# Mutating a nanobody against a Lysobacter DUF4242 protein

The target was a DUF4242 domain-containing protein from Lysobacter.

Target sequence: MPRYLIERAFAADLAIPAGGEGARDCARIASINGDSGVNWLHSYVSADRRRTFCIYDAPSPEAIRQAARRNGLPVASIIEISDLSPFFYF

Starting nanobody, numbered sequentially along the chain: QVQLQESGGGLVQPGGSLRLSCAASGSTSDIFSTGWYRQVPGKERELVATIASAGLTTFADSARGRFTISRGNAKNTVYLQMNNLKPEDTAVYYCWSRISEDPDSSTWGQGTQVTVSS

Here is the predicted structure of the unmutated complex.
């Protein structure tokens, strides 16, 4: 399954709740992603909390955009990627 | 189509609190995100806070730490809890909602006045 990097841009600062509230938000996002065949692997949040960089496995960019629409999350770019590691043995 | 009705505005003293409500009706399952803007006369509307359909929230710098945004049990109502209010928070507060990232998909409520003065 192809892997993608998704950049999202927000007009205001993301609030990422600690503990159980944050876990419920993530679970809801992951459930909606699963309905579109999108597998959420990891996300990075910029220091100013205005961007996220999300790593997904998905069948297509179209599946990612459908999941984003259902989650209410913006999409600035979608780039197909592959791994590169300093200790690459795969 | 989505229709929005705000309530909860009023007059408070500095340091006080208000809770604004935004009730959505119509095609509410299509909502991408909901939020609050405010407008001082003679200025452009400015973003205060948003909540995505999945629950992720954002805040403008002026609201961070003082305001919270949440969704009610029925999920058709969004609340803005405003604490430690300051005179500069005086404005008309508008609920808005959109069904996509496209700004043209936005719907606005009629507005509710918030006045903070001693």
């Amino acid at each position: 399954m192809p892997r993608y990097l998704i950049e999202r841009a927000f007009a205001a600062d993301l609030a990422i709740p600690a503990g159980g509230e944050g876990a419920r938000d993530c679970a809801r996002i992951a459930s909606i992603n699963g309905d579109s065949g999108v597998n959420w692997l990891h996300s990075y949040v910029s220091a100013d909390r205005r961007r996220t960089f999300c790593i997904y496995d998905a069948p297509s960019p179209e599946a990612i955009r459908q999941a984003a629409r259902r989650n209410g999350l913006p999409v600035a770019s979608i780039i197909e990627i592959s791994d590169l590691s300093p200790f690459f043995y795969f | 189509q989505v229709q929005l009705q705000e309530s909860g505005g009023g007059l408070v003293q500095p340091g006080g609190s208000l809770r604004l409500s935004c009730a959505a009706s119509g095609s509410t399952s299509d909502i991408f995100s909901t939020g609050w803007y405010r407008q001082v006369p003679g200025k452009e509307r400015e973003l205060v806070a948003t909540i995505a359909s999945a629950g992720l929230t954002t805040f403008a710098d002026s609201a961070r730490g003082r305001f919270t945004i949440s969704r009610g049990n029925a999920k058709n109502t969004v609340y803005l809890q405003m604490n430690n209010l300051k005179p500069e928070d005086t404005a008309v507060y508008y609920c808005w909602s959109r069904i996509s990232e496209d700004p043209d998909s936005s719907t606005w409520g009629q507005g509710t006045q918030v006045t903070v003065s001693s």

All structures and changes in binding were computed, and none was confirmed by measurement.

## CDR2 and the CDR1 phenylalanine

The first step was Thr58Ser in the nanobody's CDR2, where threonine had rested against target Phe10, Ala12, Asp13 and Leu14. Computed scoring placed the mutation below the parent sequence. Of those contacts, serine kept only Ala12, which nanobody Leu47 now also touched. Serine lacks threonine's methyl group, which had probably helped fill this largely nonpolar patch. The starting sequence remained the parent.

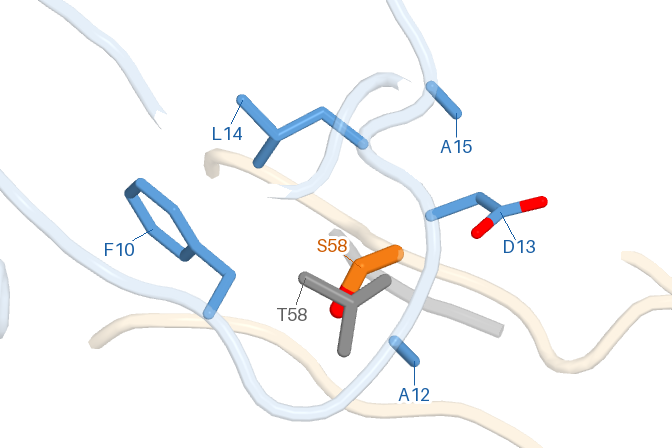
Thr58Ser is shown with the old side chain in gray, the new one in orange, and target residues, including Phe10, Ala12 and Leu14, in blue. These views use one predicted model apiece and draw its polar contacts as dashes; the description keeps to bonds found in a majority of the models.

Phe32Val/Ala52Pro changed CDR1 Phe32, which lay against target Arg69, Gly72 and Leu73, and CDR2 Ala52, which touched the same glycine. Against the parent sequence, the pair likely lost heavily on binding. No reliable complex emerged. Valine may have covered too little surface, or proline may have distorted CDR2.

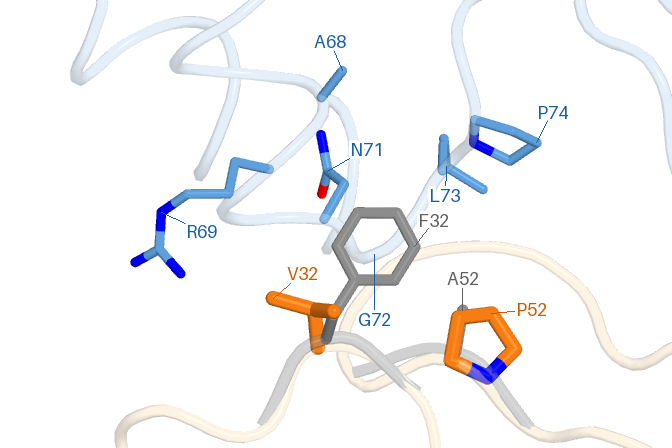
Phe32Val/Ala52Pro is overlaid on the parent's pose beside target Arg69, Gly72 and Leu73.

Gly55Leu added a side chain where CDR2 had only grazed target Asp25 and Arg28. The model suggested far lower affinity than before and could not place the nanobody with confidence. The position may have lacked room for leucine, or needed a backbone conformation that glycine adopts more easily.

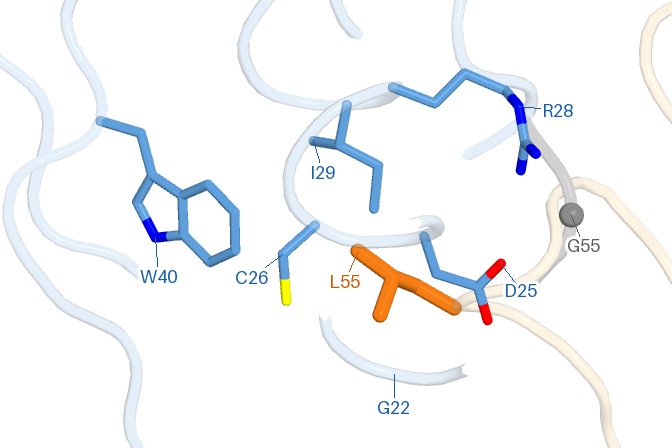
Gly55Leu is overlaid on the parent's pose near target Asp25, Arg28 and Ile29.

Phe32Asp/Phe59Pro replaced the ring lying on target Arg69, Gly72 and Leu73, along with a CDR2 residue that touched target Ala15 and hydrogen-bonded, backbone to backbone, with target Asp13. Computed scoring put the pair far below the parent sequence, with no dependable binding mode. Aspartate is costly to bury and proline has no amide hydrogen to donate, so either could have been responsible.

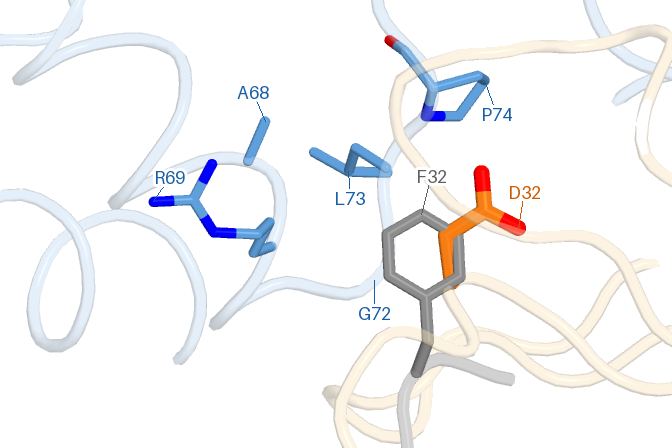
Phe32Asp is shown beside target Arg69, Gly72 and Leu73.

Thr58Lys returned to the threonine nestled against target Phe10, Ala12, Asp13 and Leu14. It likely lost to the parent by a wide margin on binding, and its contacts could not be assigned. Together with the serine result, this suggested a closely fitted site that a long, charged side chain could not occupy.

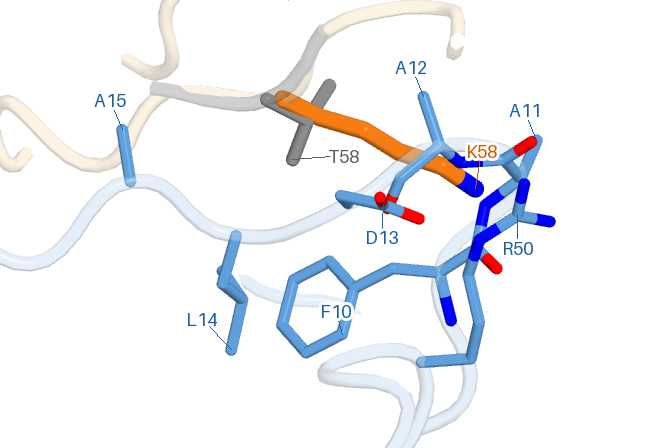
Thr58Lys is superimposed on the parent's pose near target Phe10, Asp13 and Leu14.

Ala52Leu/Ala54Ile enlarged two CDR2 alanines. Ala52 had touched target Gly72, while Ala54 had rested on target Asn71 and hydrogen-bonded through its backbone to that residue and target Arg28. Modelled affinity fell sharply, and no convincing complex formed. Backbone bonds require a close approach, which either bulky side chain might have prevented.

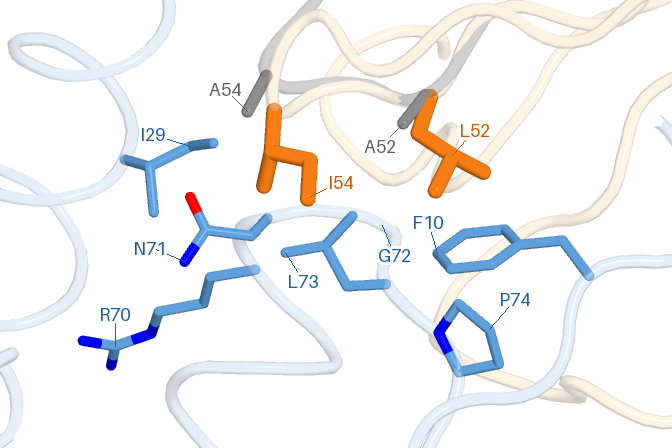
Ala52Leu/Ala54Ile is superimposed on the parent's pose near target Asn71, Gly72 and Leu73.

Gly55Arg/Leu56Asp introduced two charges, replacing the glycine near target Asp25 and Arg28 and the leucine seated against target Phe10, Leu14 and Leu73. The pair likely bound far more weakly than the parent, and its placement was uncertain. Aspartate would suit that hydrophobic cluster poorly, although losing the glycine might have been enough.

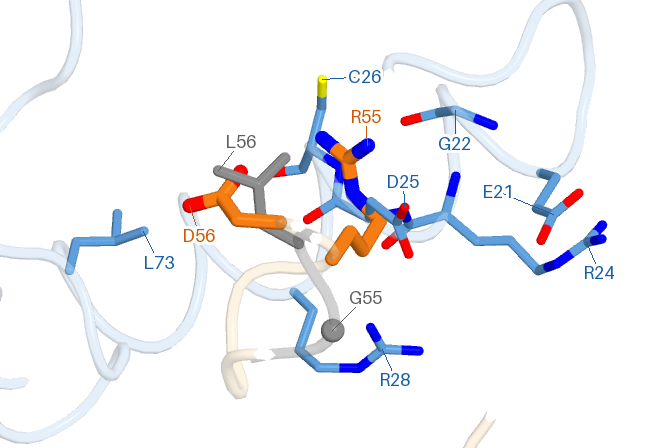
Gly55Arg/Leu56Asp is laid onto the parent's pose near target Asp25, Arg28 and Leu73.

Ser53Thr/Ala54Gly altered a serine that hydrogen-bonded to the target backbone at Arg70, Asn71 and Gly72, and the alanine bonded to target Arg28 and Asn71. Computed scoring placed it below the parent sequence. Thr53 leaned on Asn71 without the serine's bonds, and Gly54 kept only the backbone bond to Asn71. Elsewhere, nanobody Thr57 gained a bond to the backbone of target Ala15, while nanobody Thr58 lost touch with target Phe10. Added branching at 53 or added flexibility at 54 may have shifted the loop.

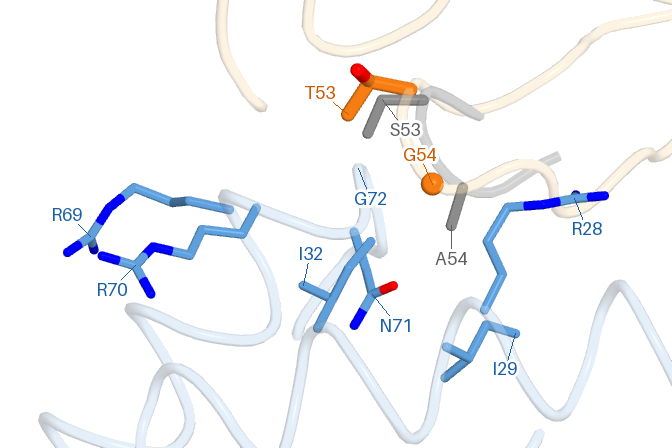
Ser53Thr/Ala54Gly is shown with target Arg28, Arg70, Asn71 and Gly72.

Asp30Tyr/Ala52Thr changed a CDR1 residue with no persistent target contact and the alanine against target Gly72. The model suggested much lower affinity and gave no trustworthy pose. Crowding at position 52 was plausible, but an effect of tyrosine on CDR1 could not be excluded.

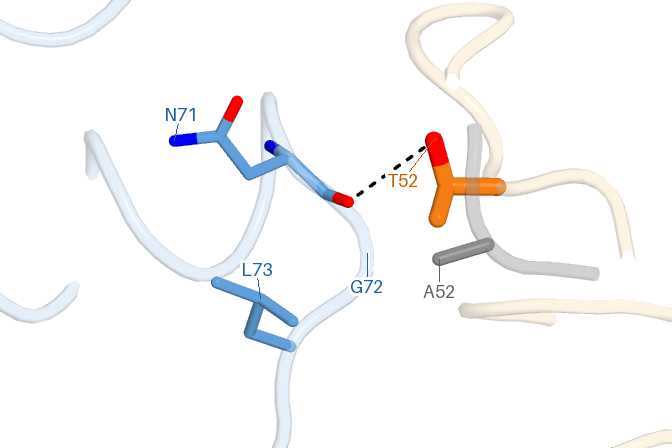
Ala52Thr is shown beside target Asn71, Gly72 and Leu73.

Gly55Glu/Thr58Asp put acids in place of the glycine near target Asp25 and Arg28 and the threonine on target Phe10, Ala12, Asp13 and Leu14. It likely lost badly on binding, and no clear complex was found. Each new charge could have been repelled by a target aspartate, though poor fit would also explain the losses seen at both positions.

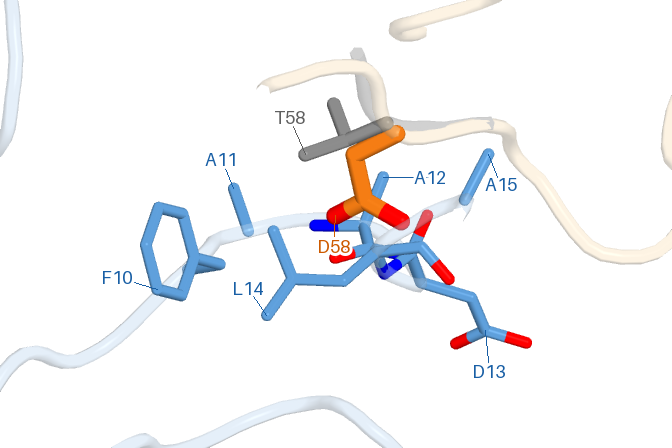
Thr58Asp is laid onto the parent's pose near target Phe10, Asp13 and Leu14.

Phe32Val, now made alone, removed the ring from target Arg69, Gly72 and Leu73. Computed scoring placed it far below the parent, which was still the starting sequence. No reliable pose remained. Valine was thus damaging even without Ala52Pro, probably because it could not span the surface covered by phenylalanine.

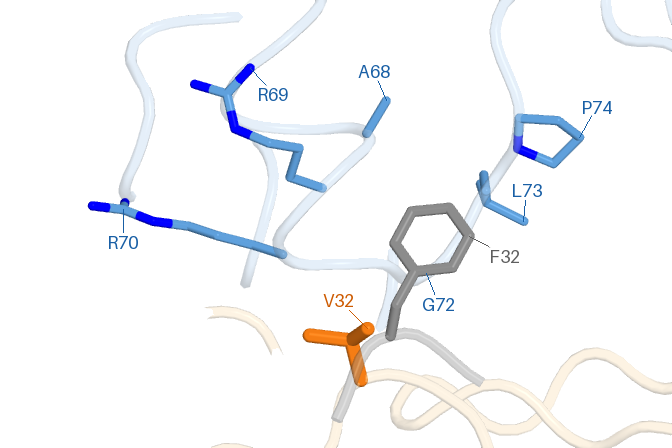
Phe32Val is shown with target Arg69, Gly72 and Leu73.

## CDR2 beside target Glu21 and Asn71

Thr57Lys changed a residue whose backbone hydrogen-bonded to that of target Ala15. The model suggested higher affinity than before. Lysine preserved that bond and added a salt bridge to target Glu21. Its long, positive side chain probably helped by reaching a charge that threonine had left unused. This variant became the parent sequence.

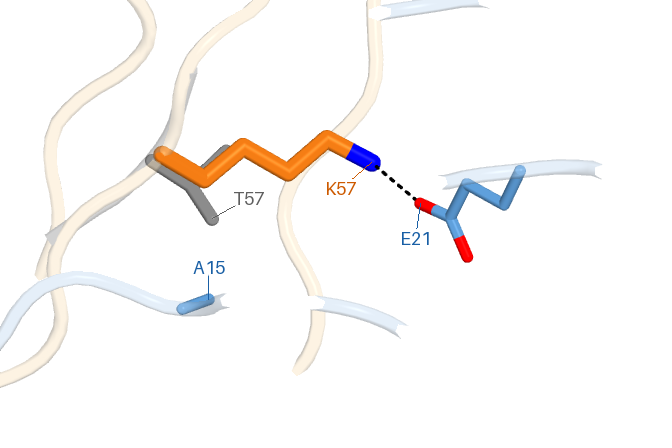
Thr57Lys is shown with target Ala15 and Glu21.

Ser53Arg replaced the serine bonded to the target backbone at Arg70, Asn71 and Gly72. Against the new parent, it likely lost heavily on binding. Arginine bonded instead to the backbone of target Arg69. In the nanobody's CDR3, Glu101 gave up its contacts with target Pro74 and Val75 and formed a salt bridge with target Arg65. The large side chain seemed to have displaced the interface, at a cost the new salt bridge did not repay.

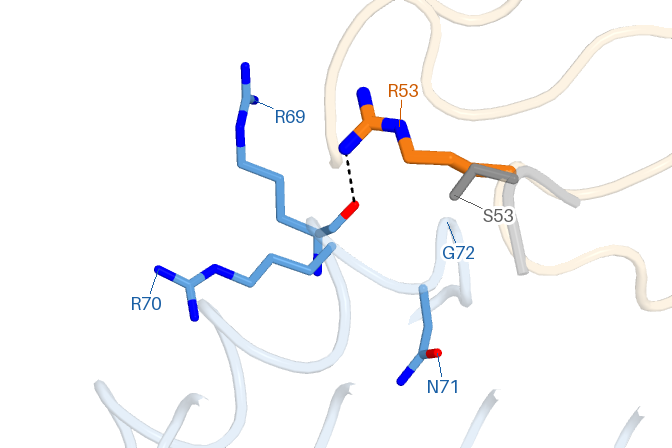
Ser53Arg is shown beside target Arg69, Arg70, Asn71 and Gly72.

Ser53Ala/Phe59Val removed the same serine's hydrogen-bonding hydroxyl and shrank the residue that met target Asp13 and Ala15. Computed scoring placed the pair above the parent sequence. Ala53 formed a backbone bond with target Asn71, while Val59 retained both the backbone bond to Asp13 and the contact with Ala15. Small size may therefore have mattered more than the hydroxyl at 53, and the ring at 59 appeared dispensable. Neither mutation was tested alone, so the gain belonged to the pair, and both were carried forward.

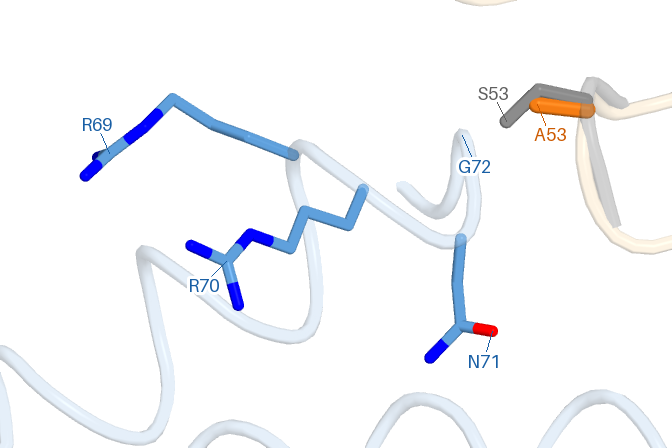
Ser53Ala is shown beside target Arg70, Asn71 and Gly72.

## The CDR1 contact and neighbouring CDR2 side chains

Phe32Leu exchanged the ring on target Arg69, Gly72 and Leu73 for a large aliphatic side chain. Modelled affinity was far lower than before, and the nanobody had no well-defined placement. Since leucine and valine had both fared poorly, hydrophobicity alone seemed insufficient, and the ring's breadth and flatness probably mattered.

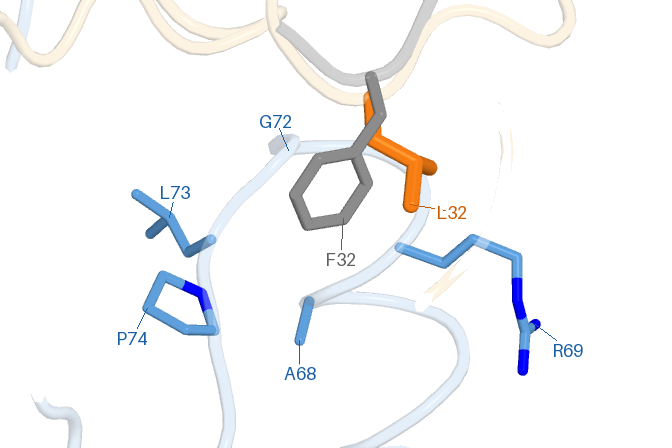
Phe32Leu is shown against target Arg69, Gly72 and Leu73.

Lys57Thr reverted the lysine that bonded to target Ala15 and paired with target Glu21. Against the parent sequence, it likely lost on binding. Threonine kept the backbone bond and also bonded to the Ala15 backbone through its side chain, but the salt bridge vanished. This supported the charge pair as the source of the earlier gain, and Lys57 stayed.

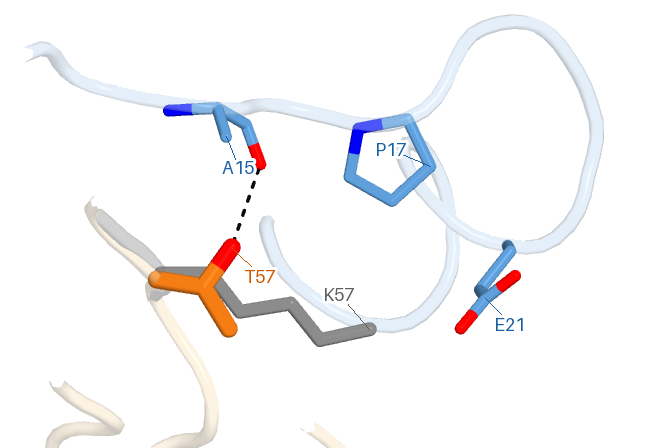
Lys57Thr is shown with target Ala15, Pro17 and Glu21.

Phe32Ile/Ala52Ile replaced two residues that met at target Gly72, with the phenylalanine also covering target Arg69 and Leu73. Computed scoring put the pair far below the parent sequence, without a credible complex. Loss of the ring could have sufficed, so the effect of isoleucine at 52 remained unresolved.

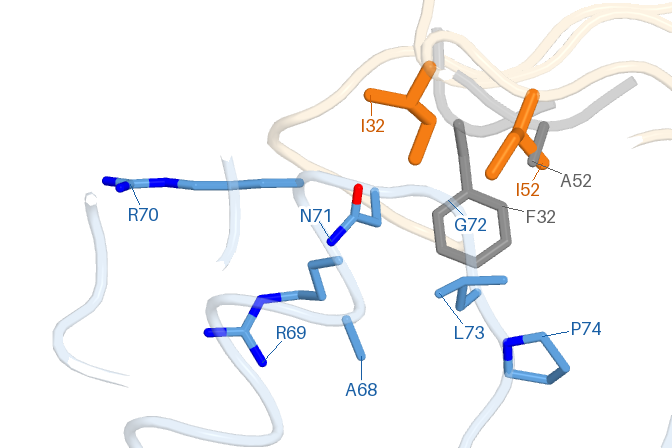
Phe32Ile/Ala52Ile is shown near target Arg69, Gly72 and Leu73.

Ala54Thr enlarged an alanine that, in this parent, both touched and hydrogen-bonded to target Arg28 and Asn71. The model suggested a steep fall in affinity and offered no secure pose. Threonine's branched side chain probably crowded a site fitted to a methyl group, consistent with the earlier pair containing Ala54Ile.

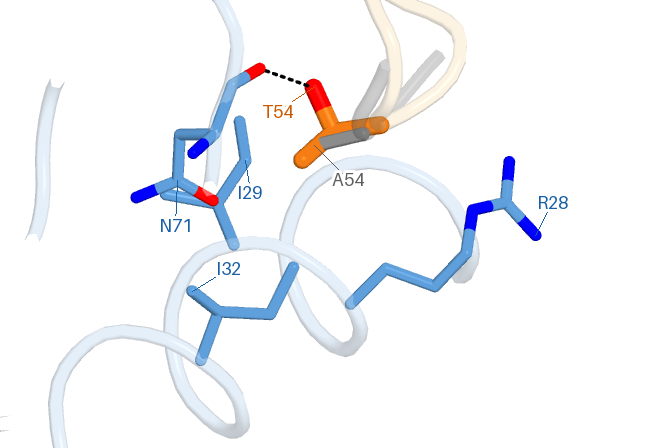
Ala54Thr is shown among target Arg28, Ile29, Ile32 and Asn71.

## The whole interface

The best design carried Ser53Ala/Thr57Lys/Phe59Val. It was predicted to bind far better than the starting nanobody, although its interface was modelled with only moderate confidence.

Final sequence: QVQLQESGGGLVQPGGSLRLSCAASGSTSDIFSTGWYRQVPGKERELVATIAAAGLKTVADSARGRFTISRGNAKNTVYLQMNNLKPEDTAVYYCWSRISEDPDSSTWGQGTQVTVSS

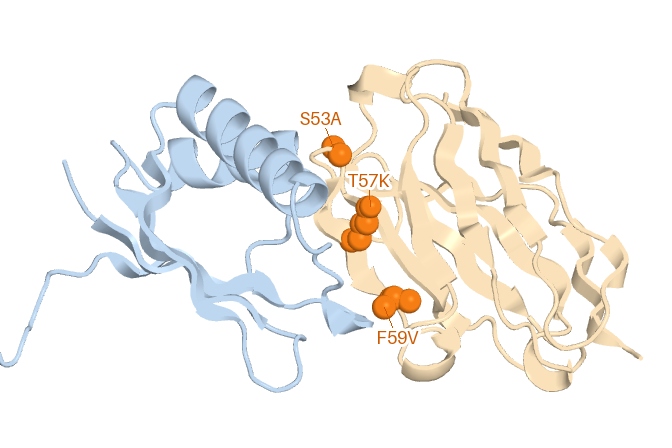
The final complex is shown with the target in pale blue, the nanobody in pale orange, and the side chains that differ from the start as orange spheres.

The predictions favored an interface carried by CDR2 and supported by phenylalanine at nanobody position 32, lying across target Arg69, Gly72 and Leu73. They favored small residues at nanobody positions 52 to 55, three alanines followed by glycine, although position 52 was only ever changed in pairs. Nanobody Leu56 and Thr58 covered the nonpolar patch around target Phe10 and Leu14, lysine at 57 reached target Glu21, and valine at 59 preserved the backbone bond to target Asp13. Nanobody Leu47, Arg64 and Glu101 also made contacts, but their importance went untested.

The predictions disfavored aliphatic replacements for Phe32, extra bulk at positions 53 to 55, and either serine or lysine at 58. Acids at 32, 56 or 58 and prolines at 52 or 59 were also suspect, on the weaker evidence of paired mutations. In the models, this target preferred a compact loop held close to its backbone, with a positive charge placed to meet Glu21.